# Editing a minibinder against an Armatimonadota response regulator

The target is an Armatimonadota response regulator containing a CheY-like receiver domain and an HTH DNA-binding domain, though the sequence may cover only one domain.

Target: MSSSQQYQAEIPKRIRLTRREKEILSLIGEGHPSKRVAEMLFVSKRTVDFHLDNIYHKLHVKNRLQALQLARRLGLLSASEVGDSGVGLEEP

Starting minibinder: PSQELKNRVESAMEEIAAVLKLPGHSEEDKARLREIKALLSALYNGRVSVREVLDATEEAVRKAEDKEVRNLFKMIRGILKRNLQ

Predicted starting complex, target first:
Amino acid sequence: MSSSQQYQAEIPKRIRLTRREKEILSLIGEGHPSKRVAEMLFVSKRTVDFHLDNIYHKLHVKNRLQALQLARRLGLLSASEVGDSGVGLEEP
Amino acid sequence: PSQELKNRVESAMEEIAAVLKLPGHSEEDKARLREIKALLSALYNGRVSVREVLDATEEAVRKAEDKEVRNLFKMIRGILKRNLQ
């Protein structure tokens, strides 16, 4: 039972996405499907899907939509850098 | 090594780890993947040069049996060649 009152996402500082996982999450957050991400990163789609599965596991979510919603809430995306259409986005 | 090279090497090591966990690869290709990952780790820590890893990666490209594995080594080769300049 994963019923810990959904607090498993409460501590973003303890969630450690790897650099690759952050890169993939960012590209997914820009709206790219896995196949396009694979092309952009010069890897197979199944490798991207493997990374996504690891991301979902680490975030305790079940799918892409949930992952992006949580990541935006917790500041795990490079949202200020990715141009996620966020209000107040600053350029580097 | 520069922070940019360290970042790309870290991502490349993560890719190798991901591919090693996927089914369908020969033991020979798995061994090549582990060898290149170890060399990338050494490069990350400044223990070997970019050229040393590039030379090993070129051999890995030639010997790779699976297309997915060969393409991964080609991507790593590209990272390394760019950082010789």
């Amino acid at each position: 039972m994963s019923s810990s009152q959904q607090y498993q996402a409460e501590i973003p500082k303890r969630i450690r996405l790897t650099r690759r996982e952050k890169e993939i999450l960012s590209l997914i957050g820009e709206g790219h499907p896995s196949k396009r991400v694979a092309e952009m990163l010069f890897v197979s789609k199944r490798t991207v899907d493997f990374h996504l599965d690891n991301i979902y596991h680490k975030l305790h979510v079940k799918n892409r939509l949930q992952a992006l919603q949580l990541a935006r809430r917790l500041g795990l995306l490079s949202a200020s850098e990715v141009g996620d259409s966020g209000v107040g986005l600053e350029e580097p | 090594p520069s922070q940019e090279l360290k970042n790309r090497v870290e991502s490349a090591m993560e890719e190798i780890a991901a591919v090693l966990k996927l089914p369908g690869h020969s033991e020979e290709d798995k061994a090549r993947l582990r060898e290149i990952k170890a060399l990338l780790s050494a490069l990350y820590n400044g223990r070997v040069s970019v050229r040393e890893v590039l030379d090993a990666t070129e051999e890995a490209v030639r010997k790779a049996e699976d297309k997915e594995v060969r393409n991964l080594f080609k991507m790593i080769r590209g990272i390394l060649k760019r950082n010789l300049q």

The target site comprises Arg19, Arg20, Glu23, Leu41, Arg46, Thr47, Phe50, His51 and Asn54 in helices, and Thr18, Phe42, Val43 and Ser44 in loops. Every structure and outcome here is computed, and none is confirmed by experiment. Each round edits the best binder so far, called the template.

## Round 1

The starting binder has no reliable placement on the target, so Glu68, in its helix 4, has no assignable contacts. What's the likely effect of E68D?

Likely a loss in binding. Aspartate keeps the charge with less reach, but this variant cannot be placed either, so contacts offer no explanation.

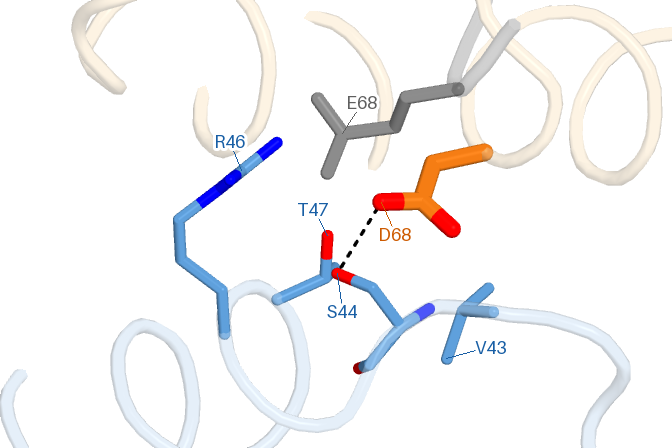
E68D near target Ser44 and Arg46, with the old side chain gray, the new one orange and target residues blue. Here and below, any dashes link polar atoms that lie close in one sampled model; only those that persist from model to model count as bonds in the text.

## Round 2

Imagine a binder differing from the template only by A18V, at a helix 1 alanine whose contacts are likewise unknown. How would its affinity compare?

Predicted affinity is higher, and A18V enters the template. The binder now docks convincingly, with Val18 against target Thr47, Phe50 and His51. Valine's two extra methyl groups probably cover a patch that alanine cannot fill.

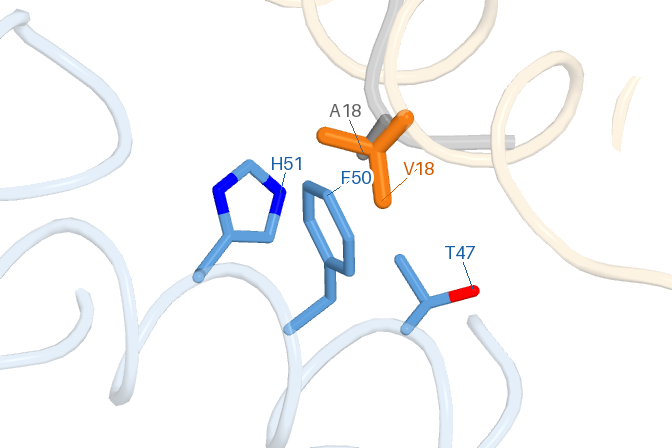
A18V beside target Thr47, Phe50 and His51.

## Round 3

In binder helix 1, Ser11 grazes target Arg19 and Arg20, while Glu14 hydrogen-bonds to target Thr18, touches His51 and lies near the like-charged Glu21. Binder Leu22, in a loop, rests on target Arg46 and Phe50. Do S11T, E14D and L22H together improve affinity?

No, predicted affinity drops sharply, and the docking becomes uncertain. Polar histidine may suit Phe50 less well than leucine does, but the three effects cannot be separated.

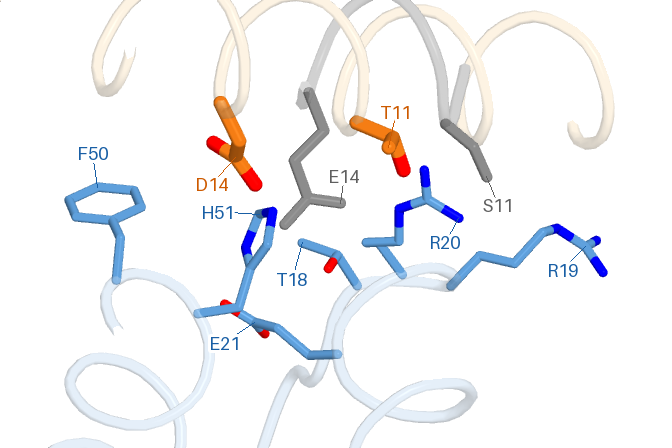
E14D and S11T near target Thr18, Arg19, Arg20 and Glu21.

## Round 4

In binder helix 1, Glu15 forms a salt bridge with target Arg20, hydrogen-bonds to His51 and touches Val43, while Lys21 leans on target Phe50. The binder's loop residue His25 hydrogen-bonds to target Arg46. Is combining E15Q, K21W and H25Y likely to harm binding?

Yes, it is likely very harmful. No dependable complex emerges. Glutamine lacks the charge for a salt bridge, and the larger rings may crowd the interface, so several causes are plausible.

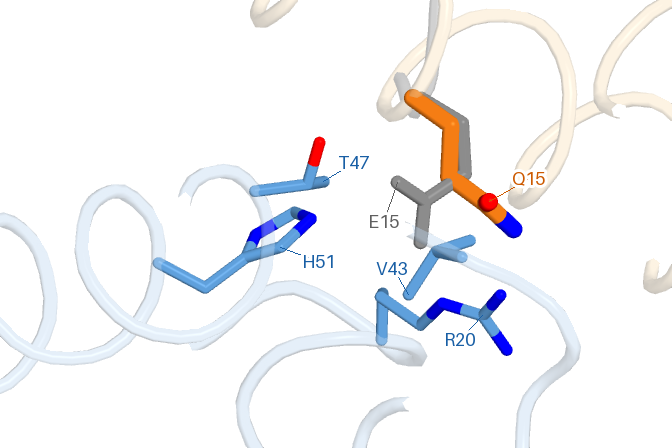
E15Q, overlaid on the template's pose, near target Arg20, Val43 and His51.

## Round 5

Lys6, in binder helix 1, makes no consistent contact with the target. What's the likely effect of K6R?

Likely no real change, and the template keeps lysine. Arginine finds no steady partner either, as might be expected for a charge-preserving swap outside the interface.

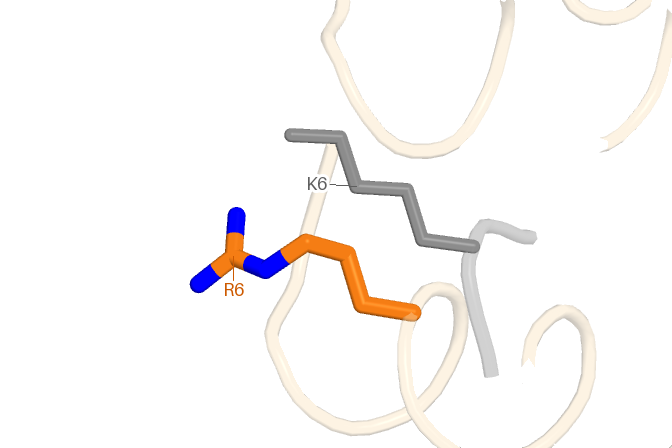
K6R, with no target residue close enough to draw.

## Round 6

Binder Val18 sits against target Thr47, Phe50 and His51. With V18T alone, how would affinity compare?

Modelled affinity is lower than the template's, and the binder's position becomes doubtful. Threonine has nearly valine's shape but trades a methyl for a hydroxyl, which suggests that this patch prefers a nonpolar partner.

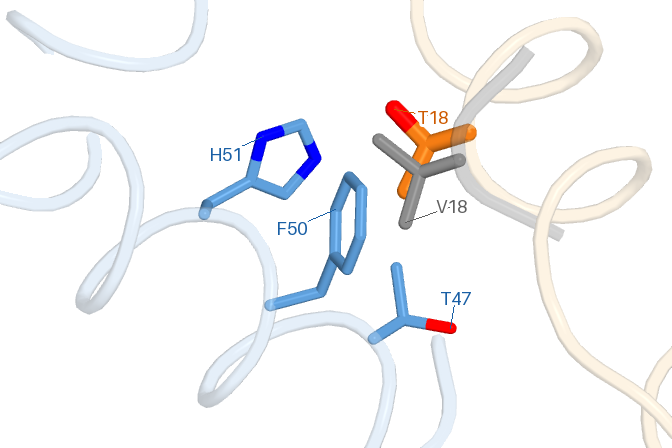
V18T beside target Thr47, Phe50 and His51.

## Round 7

Binder Glu14 contacts target Thr18 and His51, close to the target's negative Glu21. Lys81 and Arg82, in binder helix 4, have no lasting target contacts. Do E14D, K81R and R82A improve affinity?

Yes, predicted affinity improves greatly, and all three join the template. Binder Asp14 nestles against target Thr18 and Arg20 and hydrogen-bonds to the backbone of Arg19 and Arg20. Binder Glu10 gains a salt bridge with target Arg19, and binder Ser11 a hydrogen bond to target Glu23. Positions 81 and 82 remain unengaged.

The shorter acid may fit the backbone better while easing repulsion, although no variant isolates it. E14D also appears in round 3, so its companions evidently matter.

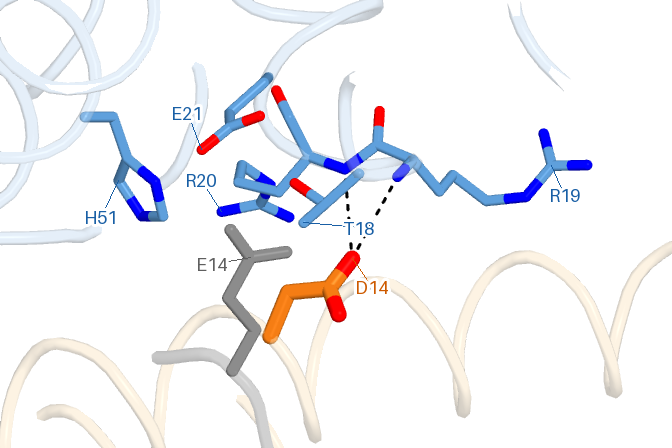
E14D near target Thr18, Arg19, Arg20 and Glu21.

## Round 8

Binder Glu68 now hydrogen-bonds to target Ser44 and forms a salt bridge with Arg46. Is E68L likely to be harmful?

Yes, a severe loss of binding is predicted, with no clear docking. Leucine can make neither polar interaction, so helix 4 probably loses an anchor.

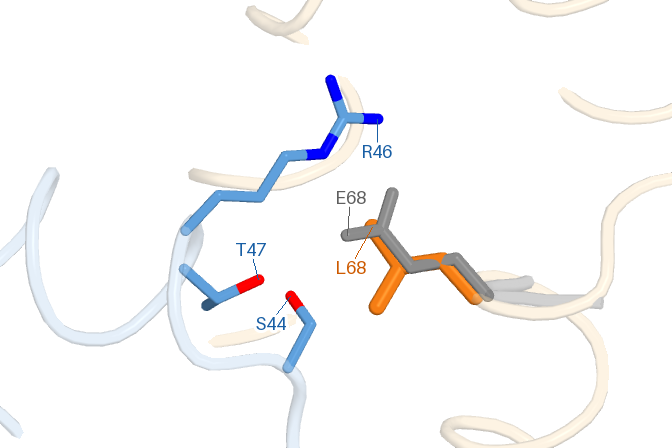
E68L, overlaid on the template's pose, near target Ser44, Arg46 and Thr47.

## Round 9

Binder Val18 still covers target Thr47, Phe50 and His51. What's the likely effect of V18S?

Likely a large loss in binding, and the binder cannot be reliably placed. Serine is both small and polar, plausibly combining the drawbacks of alanine and threonine.

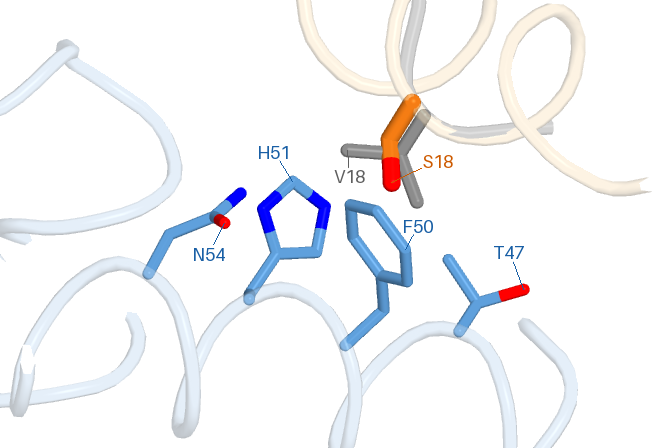
V18S, overlaid on the template's pose, near target Thr47, Phe50 and His51.

## Round 10

In binder helix 1, Glu10 pairs with target Arg19, Asp14 holds the target backbone, and Glu15 bonds to target Arg20 and His51. How would a version with E10Q, D14E and E15Y compare?

Its computed affinity is far lower, and its placement is unresolved. Removing two salt-bridging acids while lengthening the third probably spoils the match to the target's arginines, though each edit's share is unknown.

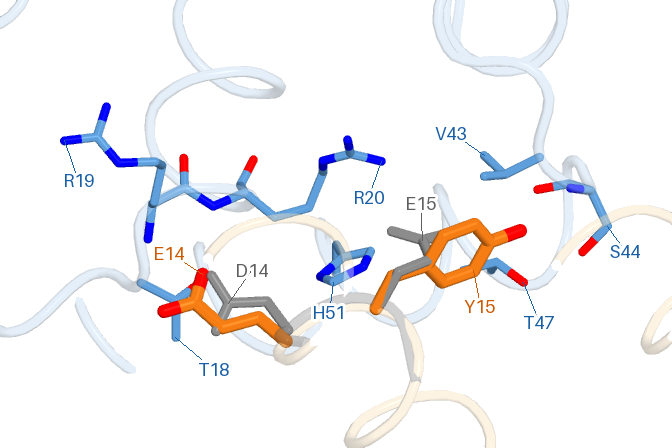
E15Y and D14E, overlaid on the template's pose, near target Arg19, Arg20 and His51.

## Round 11

Val19, in binder helix 1, just brushes target Thr47. Binder Lys21 and Leu22 lie against target Phe50, with Leu22 also meeting target Arg46. Do V19R, K21T and L22M improve affinity?

No, expected affinity falls steeply, leaving no trustworthy contacts. A bulky arginine may crowd Thr47, or the other edits may loosen the packing around Phe50.

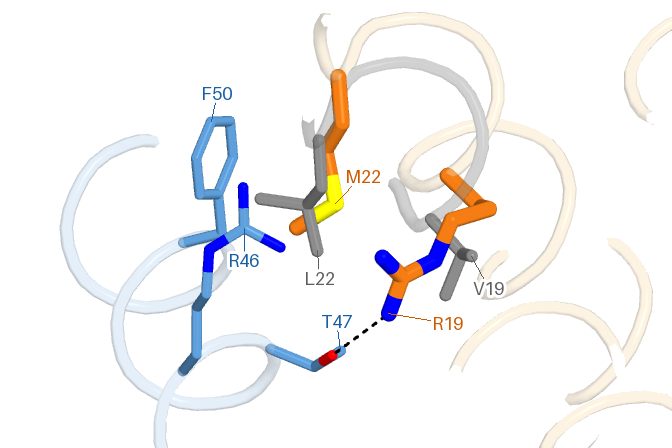
L22M and V19R near target Arg46, Thr47 and Phe50.

## Round 12

Asn7, in binder helix 1, hydrogen-bonds to target Arg19, while binder Asp14 and Glu15 both engage target Arg20. Are N7Y, D14N and E15V likely to harm binding?

Yes, the predicted harm is large, and no settled arrangement appears. Losing two negative charges beside the arginines is a plausible cause, but tyrosine's bulk could contribute.

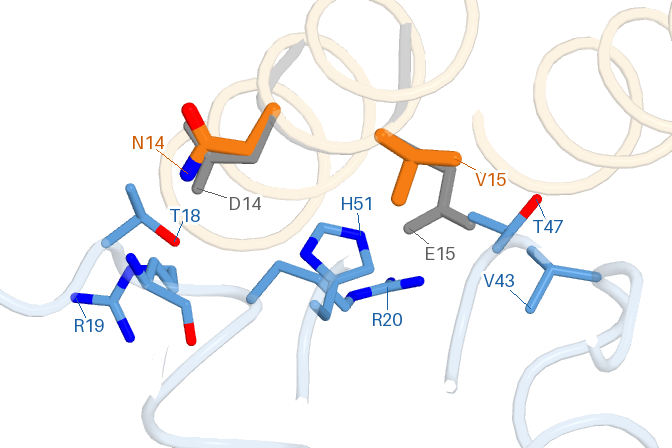
E15V and D14N, overlaid on the template's pose, near target Arg19, Arg20 and His51.

## Round 13

Binder Glu15 touches target Val43 and Thr47 as well as bonding to Arg20 and His51. What's the likely effect of E15L?

Likely a large loss in binding, with the docking in doubt. Leucine offers nonpolar surface but no salt bridge or hydrogen bond, so this single edit points to the carboxylate as the important part.

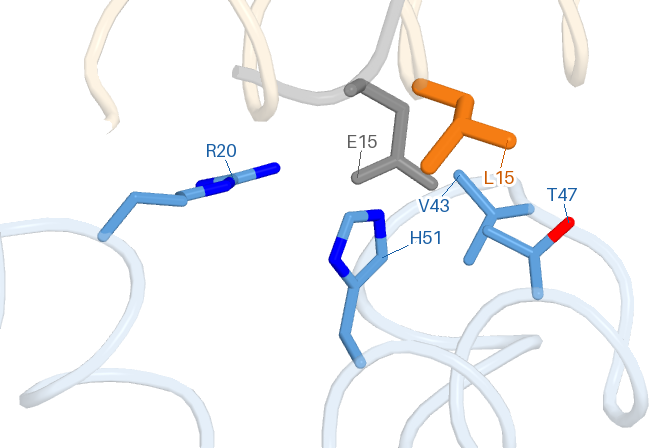
E15L near target Arg20, Val43, Thr47 and His51.

## Round 14

Binder Glu15 pairs with target Arg20, and binder Val18 and Lys21 both contact target Phe50. Imagine a version with E15Q, V18H and K21E. How would its affinity compare?

Predicted affinity is much lower, and the interface is no longer well defined. Neutralizing the acid, replacing valine with a polar ring and reversing lysine's charge could each play a part.

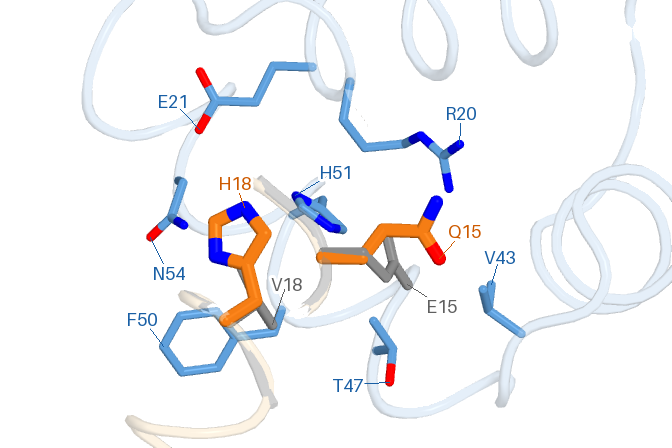
E15Q and V18H, overlaid on the template's pose, near target Arg20, Phe50 and His51.

## Round 15

Binder Glu15 links target Arg20 and His51 while resting on Val43 and Thr47. Does E15D improve affinity?

Yes, modelled affinity improves greatly, and E15D joins the template. Binder Asp15 keeps the salt bridge to Arg20, the hydrogen bond to His51 and the Val43 contact, and now packs against Arg20 in place of Thr47. The shorter, less flexible acid may hold its partners more snugly, though the contacts only partly explain so large a gain.

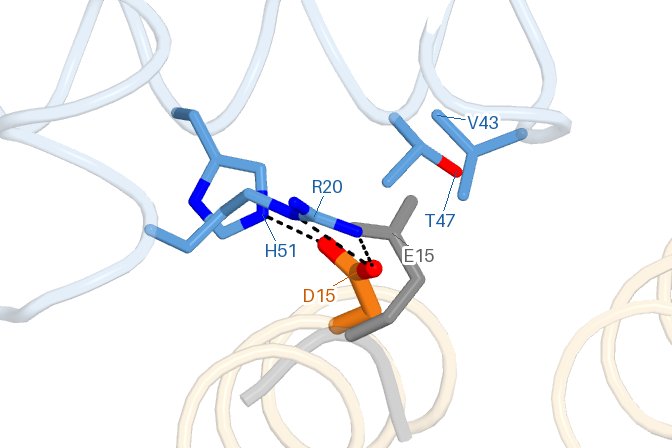
E15D near target Arg20, Val43, Thr47 and His51.

## Round 16

Binder Asn7 bonds to target Arg19, binder Val18 fills the patch by target Phe50, and binder Glu68 holds target Ser44 and Arg46. Are N7Q, V18L and E68N likely to be harmful?

Yes, likely very harmful, and the template stands. The variant has no credible placement. Asparagine cannot keep the salt bridge, and leucine or glutamine may be too long, but none is tested alone.

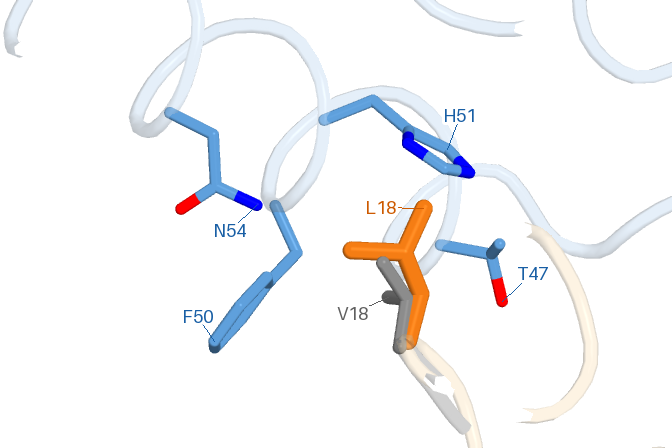
V18L, overlaid on the template's pose, near target Thr47, Phe50 and His51.

## What this target wants from a binder

The best design comes from round 15 and carries E14D, E15D, A18V, K81R and R82A. It has a well-defined modelled interface and is predicted to bind far better than the start.

Final sequence: PSQELKNRVESAMDDIAVVLKLPGHSEEDKARLREIKALLSALYNGRVSVREVLDATEEAVRKAEDKEVRNLFKMIRGILRANLQ

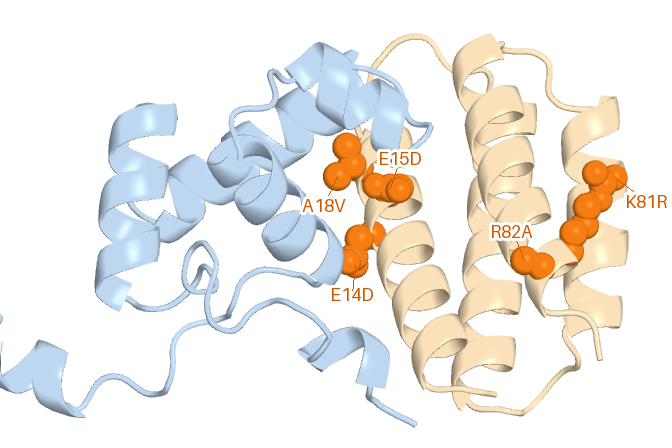
The final complex, with the target pale blue, the binder pale orange and side chains that differ from the start as orange spheres.

The predictions favor an acidic face on binder helix 1: Glu10 for target Arg19, Asp14 for the nearby target backbone, and Asp15 for target Arg20 and His51. The case for a short acid is direct at position 15, while at 14 it rests on combined edits. Binder Asn7 and Ser11 add hydrogen bonds.

They also favor a compact nonpolar valine at binder position 18, against target Thr47, Phe50 and His51, and glutamate at 68, reaching target Ser44 and Arg46. Binder Lys21, Leu22, Pro23 and His25 gather around target Phe50 and Arg46, and binder Met75 meets target Phe42, though their individual contributions are untested.

The predictions disfavor smaller or polar residues at binder position 18 and the loss of the acid at 15 or 68. Larger residues at 18 and replacements at 21 and 22 also call for caution, although they appear only alongside other edits.